Researcher: The target is 30S ribosomal protein S6 from a marine sediment metagenome: MRRYEMMMITDSTLGEKEQEDLVSKVKDIISKYDAELYSIDKWGEKKLAYSIKGYDIGTYYVLFFSGSNELIEELKRVLKITEGIIRFRIFRREDLEKVE

The starting nanobody, numbered sequentially, is: QVQLQESGGGLVQPGGSLRLSCAASGSIDNIYHMGWYRQAPGKQREQVATILGSGQTFYADSVKGRFTISRDNAKNTVYLQMNSLKPEDTAVYYCNAELVDDDLNPSTSWGQGTQVTVSS

In silico complex, binder last:
């Protein structure tokens, strides 16, 4: 089974509820594809090295999960058009696919 | 820039124990997880253990149940407790850190390594 890490930066000016809604959106997509979410690590706010989409500060999250290529394509499609998501990247973690 | 310094290696008899330490310094806020790898002479470097920022841990099958990775965030230090050591565990052990910059570009930092020798 393929394992992935997704790093995403959200708009830090959003309230707690809106931040939770963004995270829940990701969780719901993962669940829809019968994938397993292993962990979510909230790093908190960090100043960006340069403005991204007009933002200077973002809230960083790292998610670790398993899933199919279809899940990855859906995550990319949805998050690219989701207001409040400043940036995200998804990396396959082949090194974590053979360990427990 | 992140600097990693391993310590705690040495010579030990089969069945013995060692605790490795890896102290991180520099731009440590960019580290998102850390781990241990090892390389025996003539072999490729192999993963031993990884600890994620969430605290979740992973182990190679060959060490599971014998080795424990842990982190002390106050000291920016990761440990590898190695119990029930076998001659097959003889290798140079390397600490690594995986970092992400503000653009989410990943990179890896490595320590210089510490020798572990398990011999009668």

Modeller: All structures and outcomes here are computed, and none has been confirmed by experiment.

Researcher: Binder G53, in CDR2, grazes target D41. How would binding shift with G53K?

Modeller: It would probably weaken sharply, and no reliable pose emerges. Lysine might be expected to pair with D41, so the contacts don't explain the loss.

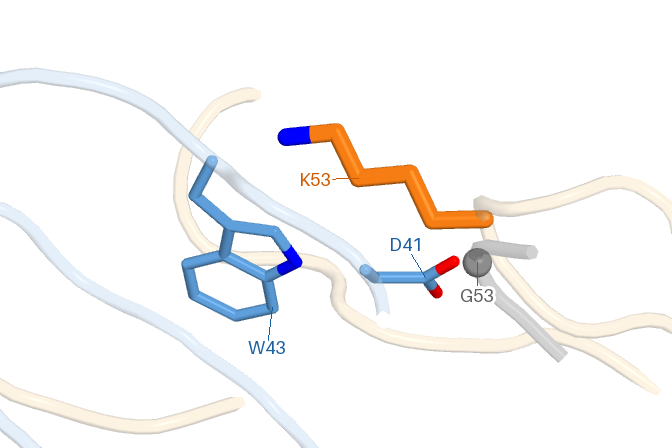
G53K near target D41 and W43, with the old side chain gray, the new orange and target residues blue. In every panel, a dashed line is a polar contact in that particular model; a bond that most other predictions lack is treated as absent in the text.

Researcher: Binder I31 in CDR1 brushes target W43, and binder L52 in CDR2 rests against target F64. What happens with I31P/L52P?

Modeller: Predicted binding gets much weaker, with no dependable pose. Proline restricts the backbone and could distort either loop.

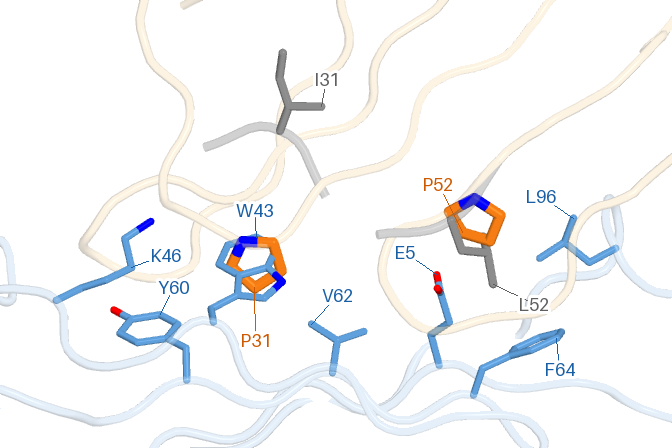
I31P/L52P overlaid on the earlier pose, near target W43 and F64.

Researcher: Binder Y59 in CDR2 forms a backbone-to-backbone hydrogen bond with target E100. Describe the effect of Y59I.

Modeller: Predicted affinity falls steeply, and the pose becomes uncertain. Isoleucine has the same backbone groups, so perhaps the tyrosine ring holds this stretch in position.

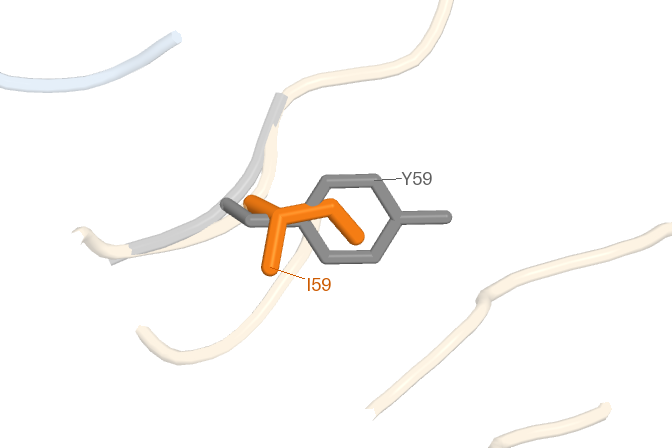
Y59I overlaid on the earlier pose, with no target residue close enough to draw.

Researcher: Binder Q56 in CDR2 only skims target Y38, S39 and F64. What's Q56I likely to do?

Modeller: Likely enhance binding, so this becomes the baseline. Isoleucine packs against Y38, and that nonpolar contact apparently outweighs two losses: binder H33's hydrogen bond to target R93 and binder T50's contact with target L96.

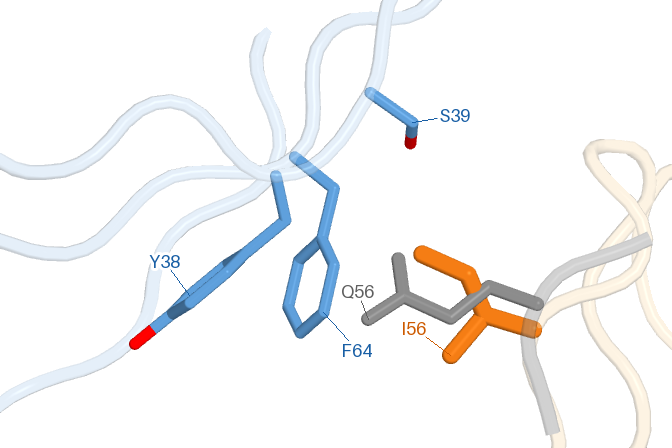
Q56I beside target Y38, S39 and F64.

Researcher: Binder I31 grazes target W43. Binder D103, in CDR3, packs against and hydrogen-bonds to target Y50, and salt-bridges target R87. How would I31L/D103G compare?

Modeller: Predicted affinity is comparable, and the baseline stays. Leucine makes no lasting contact, and glycine only brushes target R87 and R89. The salt bridge seems dispensable, unless the changes offset each other.

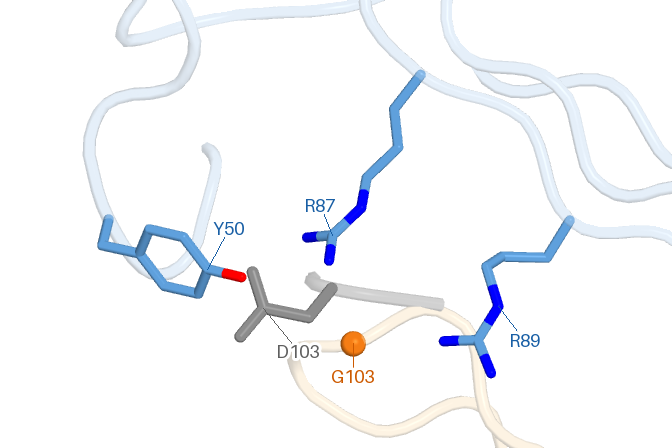
D103G near target Y50, R87 and R89.

Researcher: Binder T50 in CDR2 now has no stable contact, while binder P106 in CDR3 lies against target F91. Is T50N/P106S an improvement?

Modeller: No, it's a large predicted step backward, without a trustworthy pose. Serine may cover F91 poorly, or asparagine may unsettle CDR2; the pair can't tell us which.

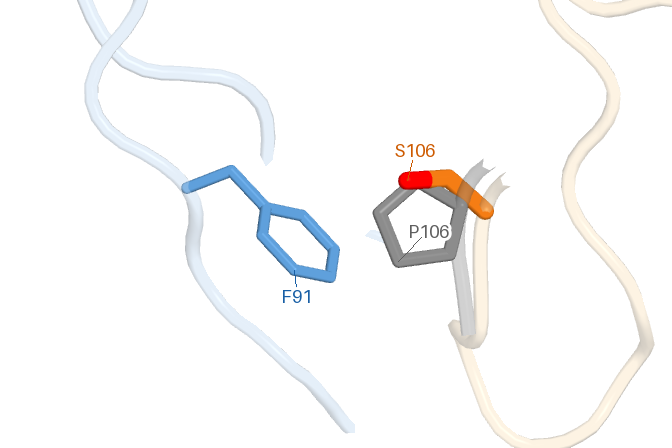
P106S overlaid on the earlier pose, beside target F91.

Researcher: Binder L104 in CDR3 nestles among target M7, I9, Y60, R87, F88 and R89. How would binding shift with L104Y?

Modeller: It would likely weaken greatly, and no convincing pose remains. This largely nonpolar pocket probably fits leucine too closely to accept a longer, hydroxyl-tipped ring.

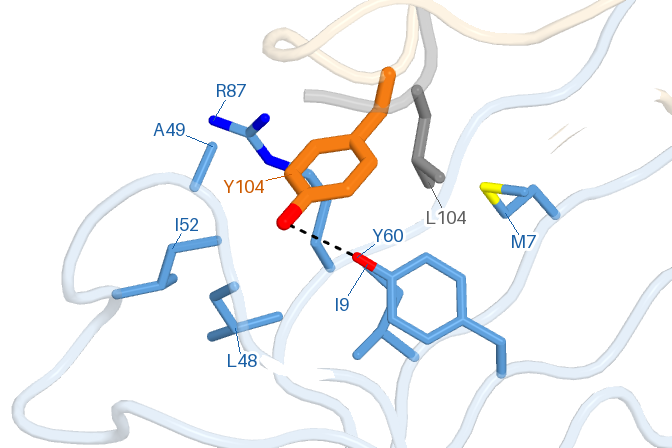
L104Y among target M7, I9, Y60 and R87.

Researcher: Binder H33 in CDR1 now touches and hydrogen-bonds to target E5, and binder D103 engages target Y50 and R87. What happens with H33N/D103R?

Modeller: Predicted binding improves, and both changes join the baseline. Asparagine keeps the E5 bond, and arginine keeps the Y50 contacts without the salt bridge. Binder Y32 and T50 gain packing on target E5 and L96 respectively, while binder S54 loses a bond to target D41. The extra packing may help, but neither change can be credited alone.

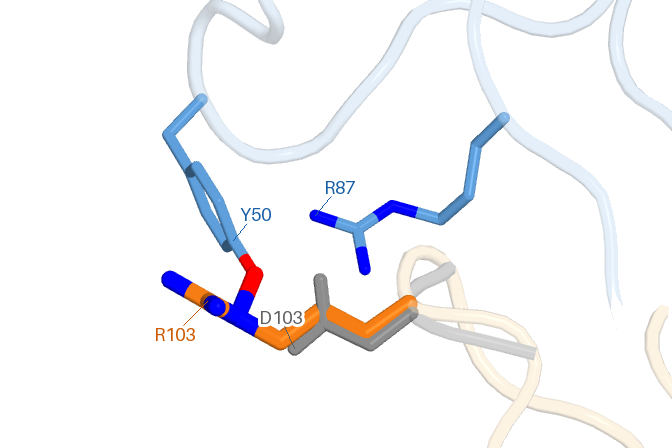
D103R beside target Y50 and R87.

Researcher: Binder G53 grazes target D41, and binder R103 leans on and hydrogen-bonds to target Y50. Describe the effect of G53F/R103G.

Modeller: Predicted affinity holds steady, so neither is kept. Phenylalanine packs against target D41 and W43, while glycine trades Y50 for a backbone bond to target R87. Position 53 apparently has room, so size alone is unlikely to explain the lysine result.

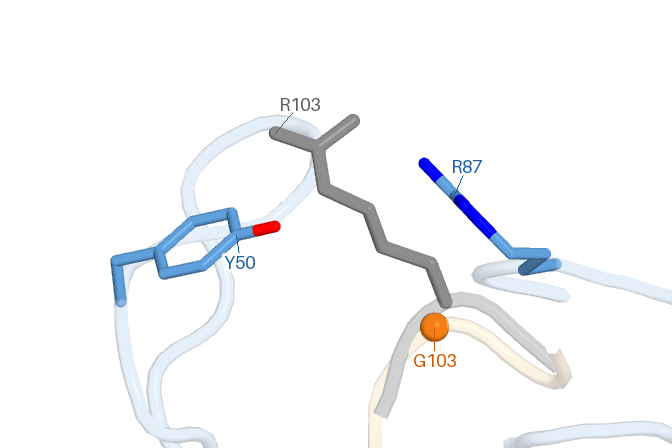
R103G beside target Y50 and R87.

Researcher: Binder D101 in CDR3 makes only glancing contact with target Y60. What's D101L likely to do?

Modeller: Likely diminish binding severely. Leucine finds no steady partner, and binder Y32 leaves target E5. The aspartate may matter for shaping CDR3.

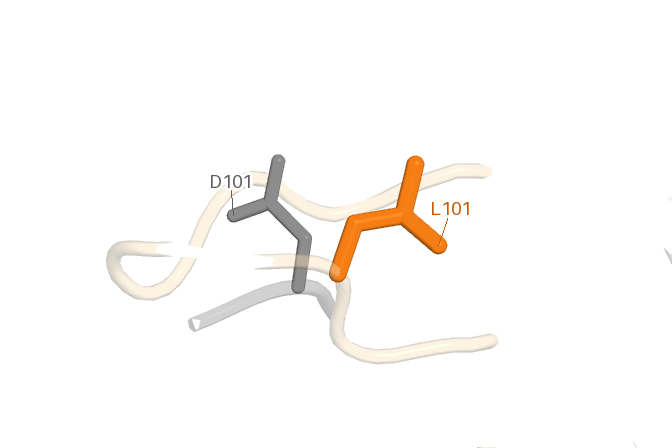
D101L, with no target residue close enough to draw.

Researcher: How would D101E, which keeps the charge beside target Y60, compare?

Modeller: Predicted affinity is far lower than the baseline's. Glutamate merely brushes target M7 and Y60. In CDR1, binder D29 loses its bond to target K46, and binder Y32 leaves target E5 and M7. Charge alone seems insufficient; aspartate's short reach may keep the loops arranged.

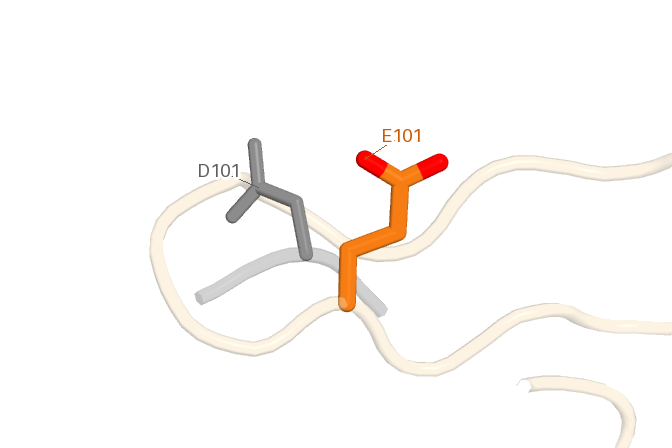
D101E, with no target residue near enough to show.

Researcher: Binder P106 rests on target F91. Is P106K an improvement?

Modeller: Yes, a predicted improvement, and the new baseline. Lysine salt-bridges target E5 and packs against target M7 and F91, while binder Y32 shifts to bond with target D41. Lysine's hydrocarbon stem probably preserves the packing as its tip reaches the acid, outweighing repulsion from nearby target R93.

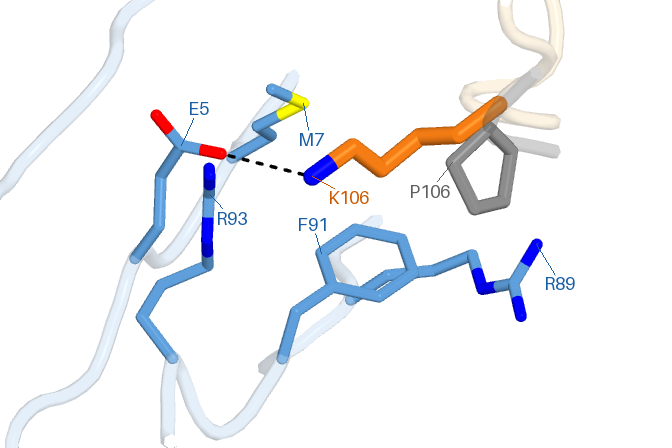
P106K among target E5, M7, F91 and R93.

Researcher: Binder Y59 still bonds to target E100, backbone to backbone. How would binding shift with Y59S?

Modeller: It would probably weaken. The bond survives, but binder Y32 loses target D41 and V62, moving toward target E5 and M7. That again suggests an indirect, supporting role for the ring at 59.

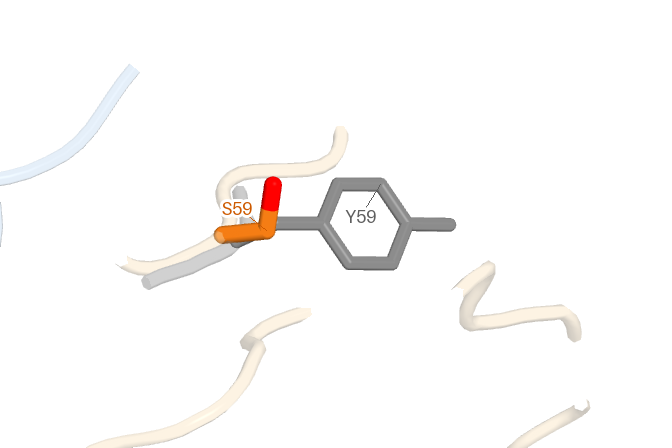
Y59S, with no target residue close enough to draw.

Researcher: Binder F58 in CDR2 sits against target F64, L96, V99 and E100. What happens with F58L?

Modeller: Predicted binding gets weaker. Leucine loses L96 but keeps the rest, probably because it is too small to span the patch.

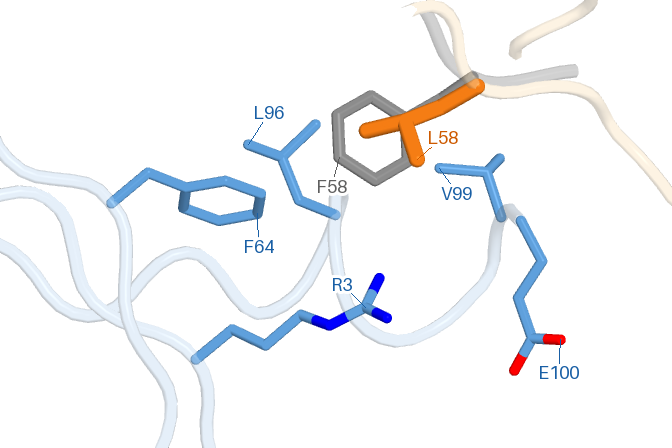
F58L among target F64, L96, V99 and E100.

Researcher: Describe the effect of F58K at that same patch.

Modeller: Predicted affinity falls sharply. Lysine holds no steady contact, the pose shifts, and binder Y32 and N33 lose their bonds to target D41 and E5. A charged tip probably suits this mostly greasy surface poorly.

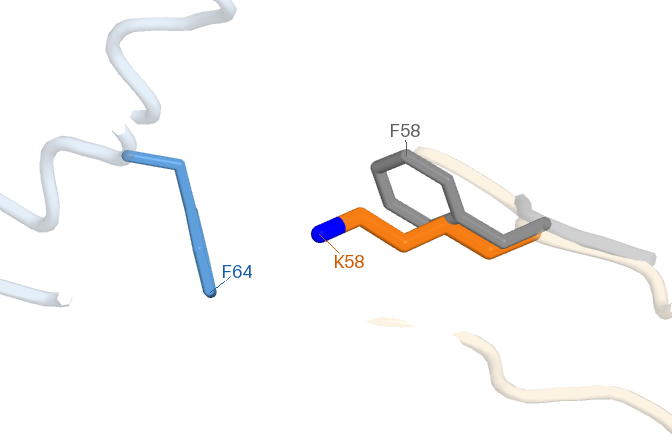
F58K near target F64, with the old binder overlaid on the new pose.

Researcher: Binder Y32 hydrogen-bonds to target D41 and packs against it, along with target W43 and V62. What's Y32T likely to do?

Modeller: Likely diminish binding. Threonine keeps W43 and V62, touches target F64 and bonds to target E5, but D41 is lost, as is binder N33's bond to E5. Tyrosine's longer reach probably lets both acids be served.

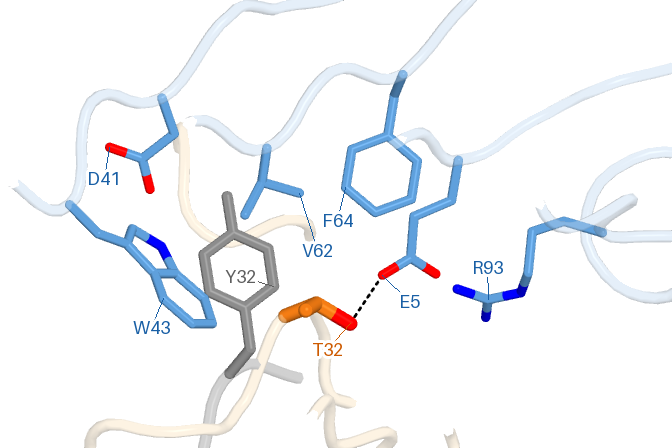
Y32T among target E5, D41, W43, V62 and F64.

Researcher: Binder R103 now lies against target Y50 and I52, close to the similarly charged target R87. How would R103G alone compare?

Modeller: Predicted affinity is roughly unchanged, and arginine stays. Glycine only grazes target R87 and R89. Lost packing may balance relieved repulsion, or this side chain may simply matter little.

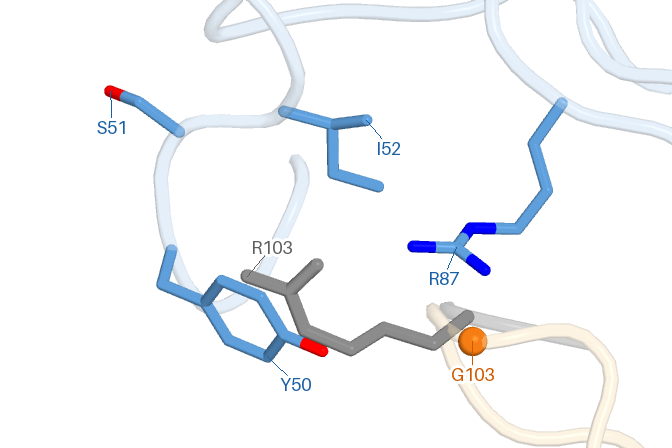
R103G near target Y50, I52 and R87.

Researcher: Binder F58 covers target F64, L96, V99 and E100, and binder Y59 bonds to E100's backbone. Is F58V/Y59H an improvement?

Modeller: No, it's a major predicted step backward. Valine reaches only L96, and histidine loses the backbone bond, just brushing V99. Both changes may loosen the hold on the target's C-terminal end.

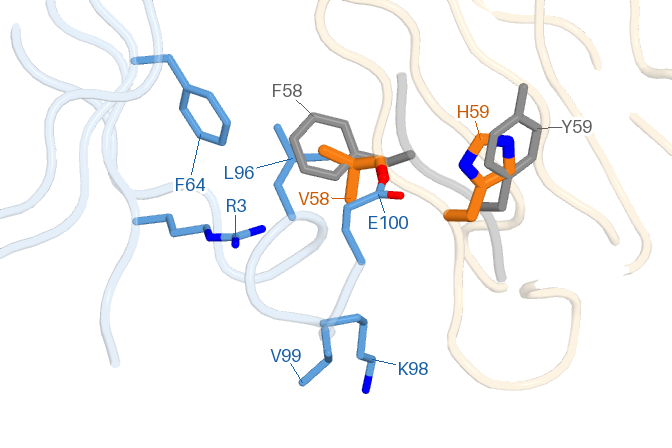
F58V/Y59H near target F64, L96, V99 and E100.

Researcher: Which design is best overall?

Modeller: The one carrying H33N/Q56I/D103R/P106K, which is predicted to bind far better than the start, with a confidently modelled interface: QVQLQESGGGLVQPGGSLRLSCAASGSIDNIYNMGWYRQAPGKQREQVATILGSGITFYADSVKGRFTISRDNAKNTVYLQMNSLKPEDTAVYYCNAELVDDRLNKSTSWGQGTQVTVSS

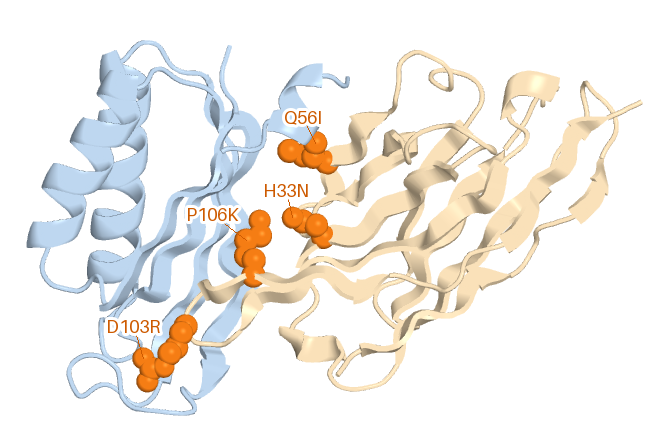
The final complex, target pale blue and binder pale orange, with changed side chains as orange spheres.

Researcher: What does this target want from a binder?

Modeller: The predictions favor well-fitted nonpolar packing: binder L104 in the pocket around target M7, I9 and Y60, binder F58 across target F64, L96 and V99, and binder I56 against target Y38. They also favor partners for the target's acids, with binder K106 and N33 at E5 and binder Y32 at D41.

Binder Y59 and D101 are best kept, although their side chains touch little, whereas position 103 appears tolerant. The predictions argue against tyrosine at 104, smaller or charged residues at 58, threonine at 32, lysine at 53, and paired prolines at 31 and 52.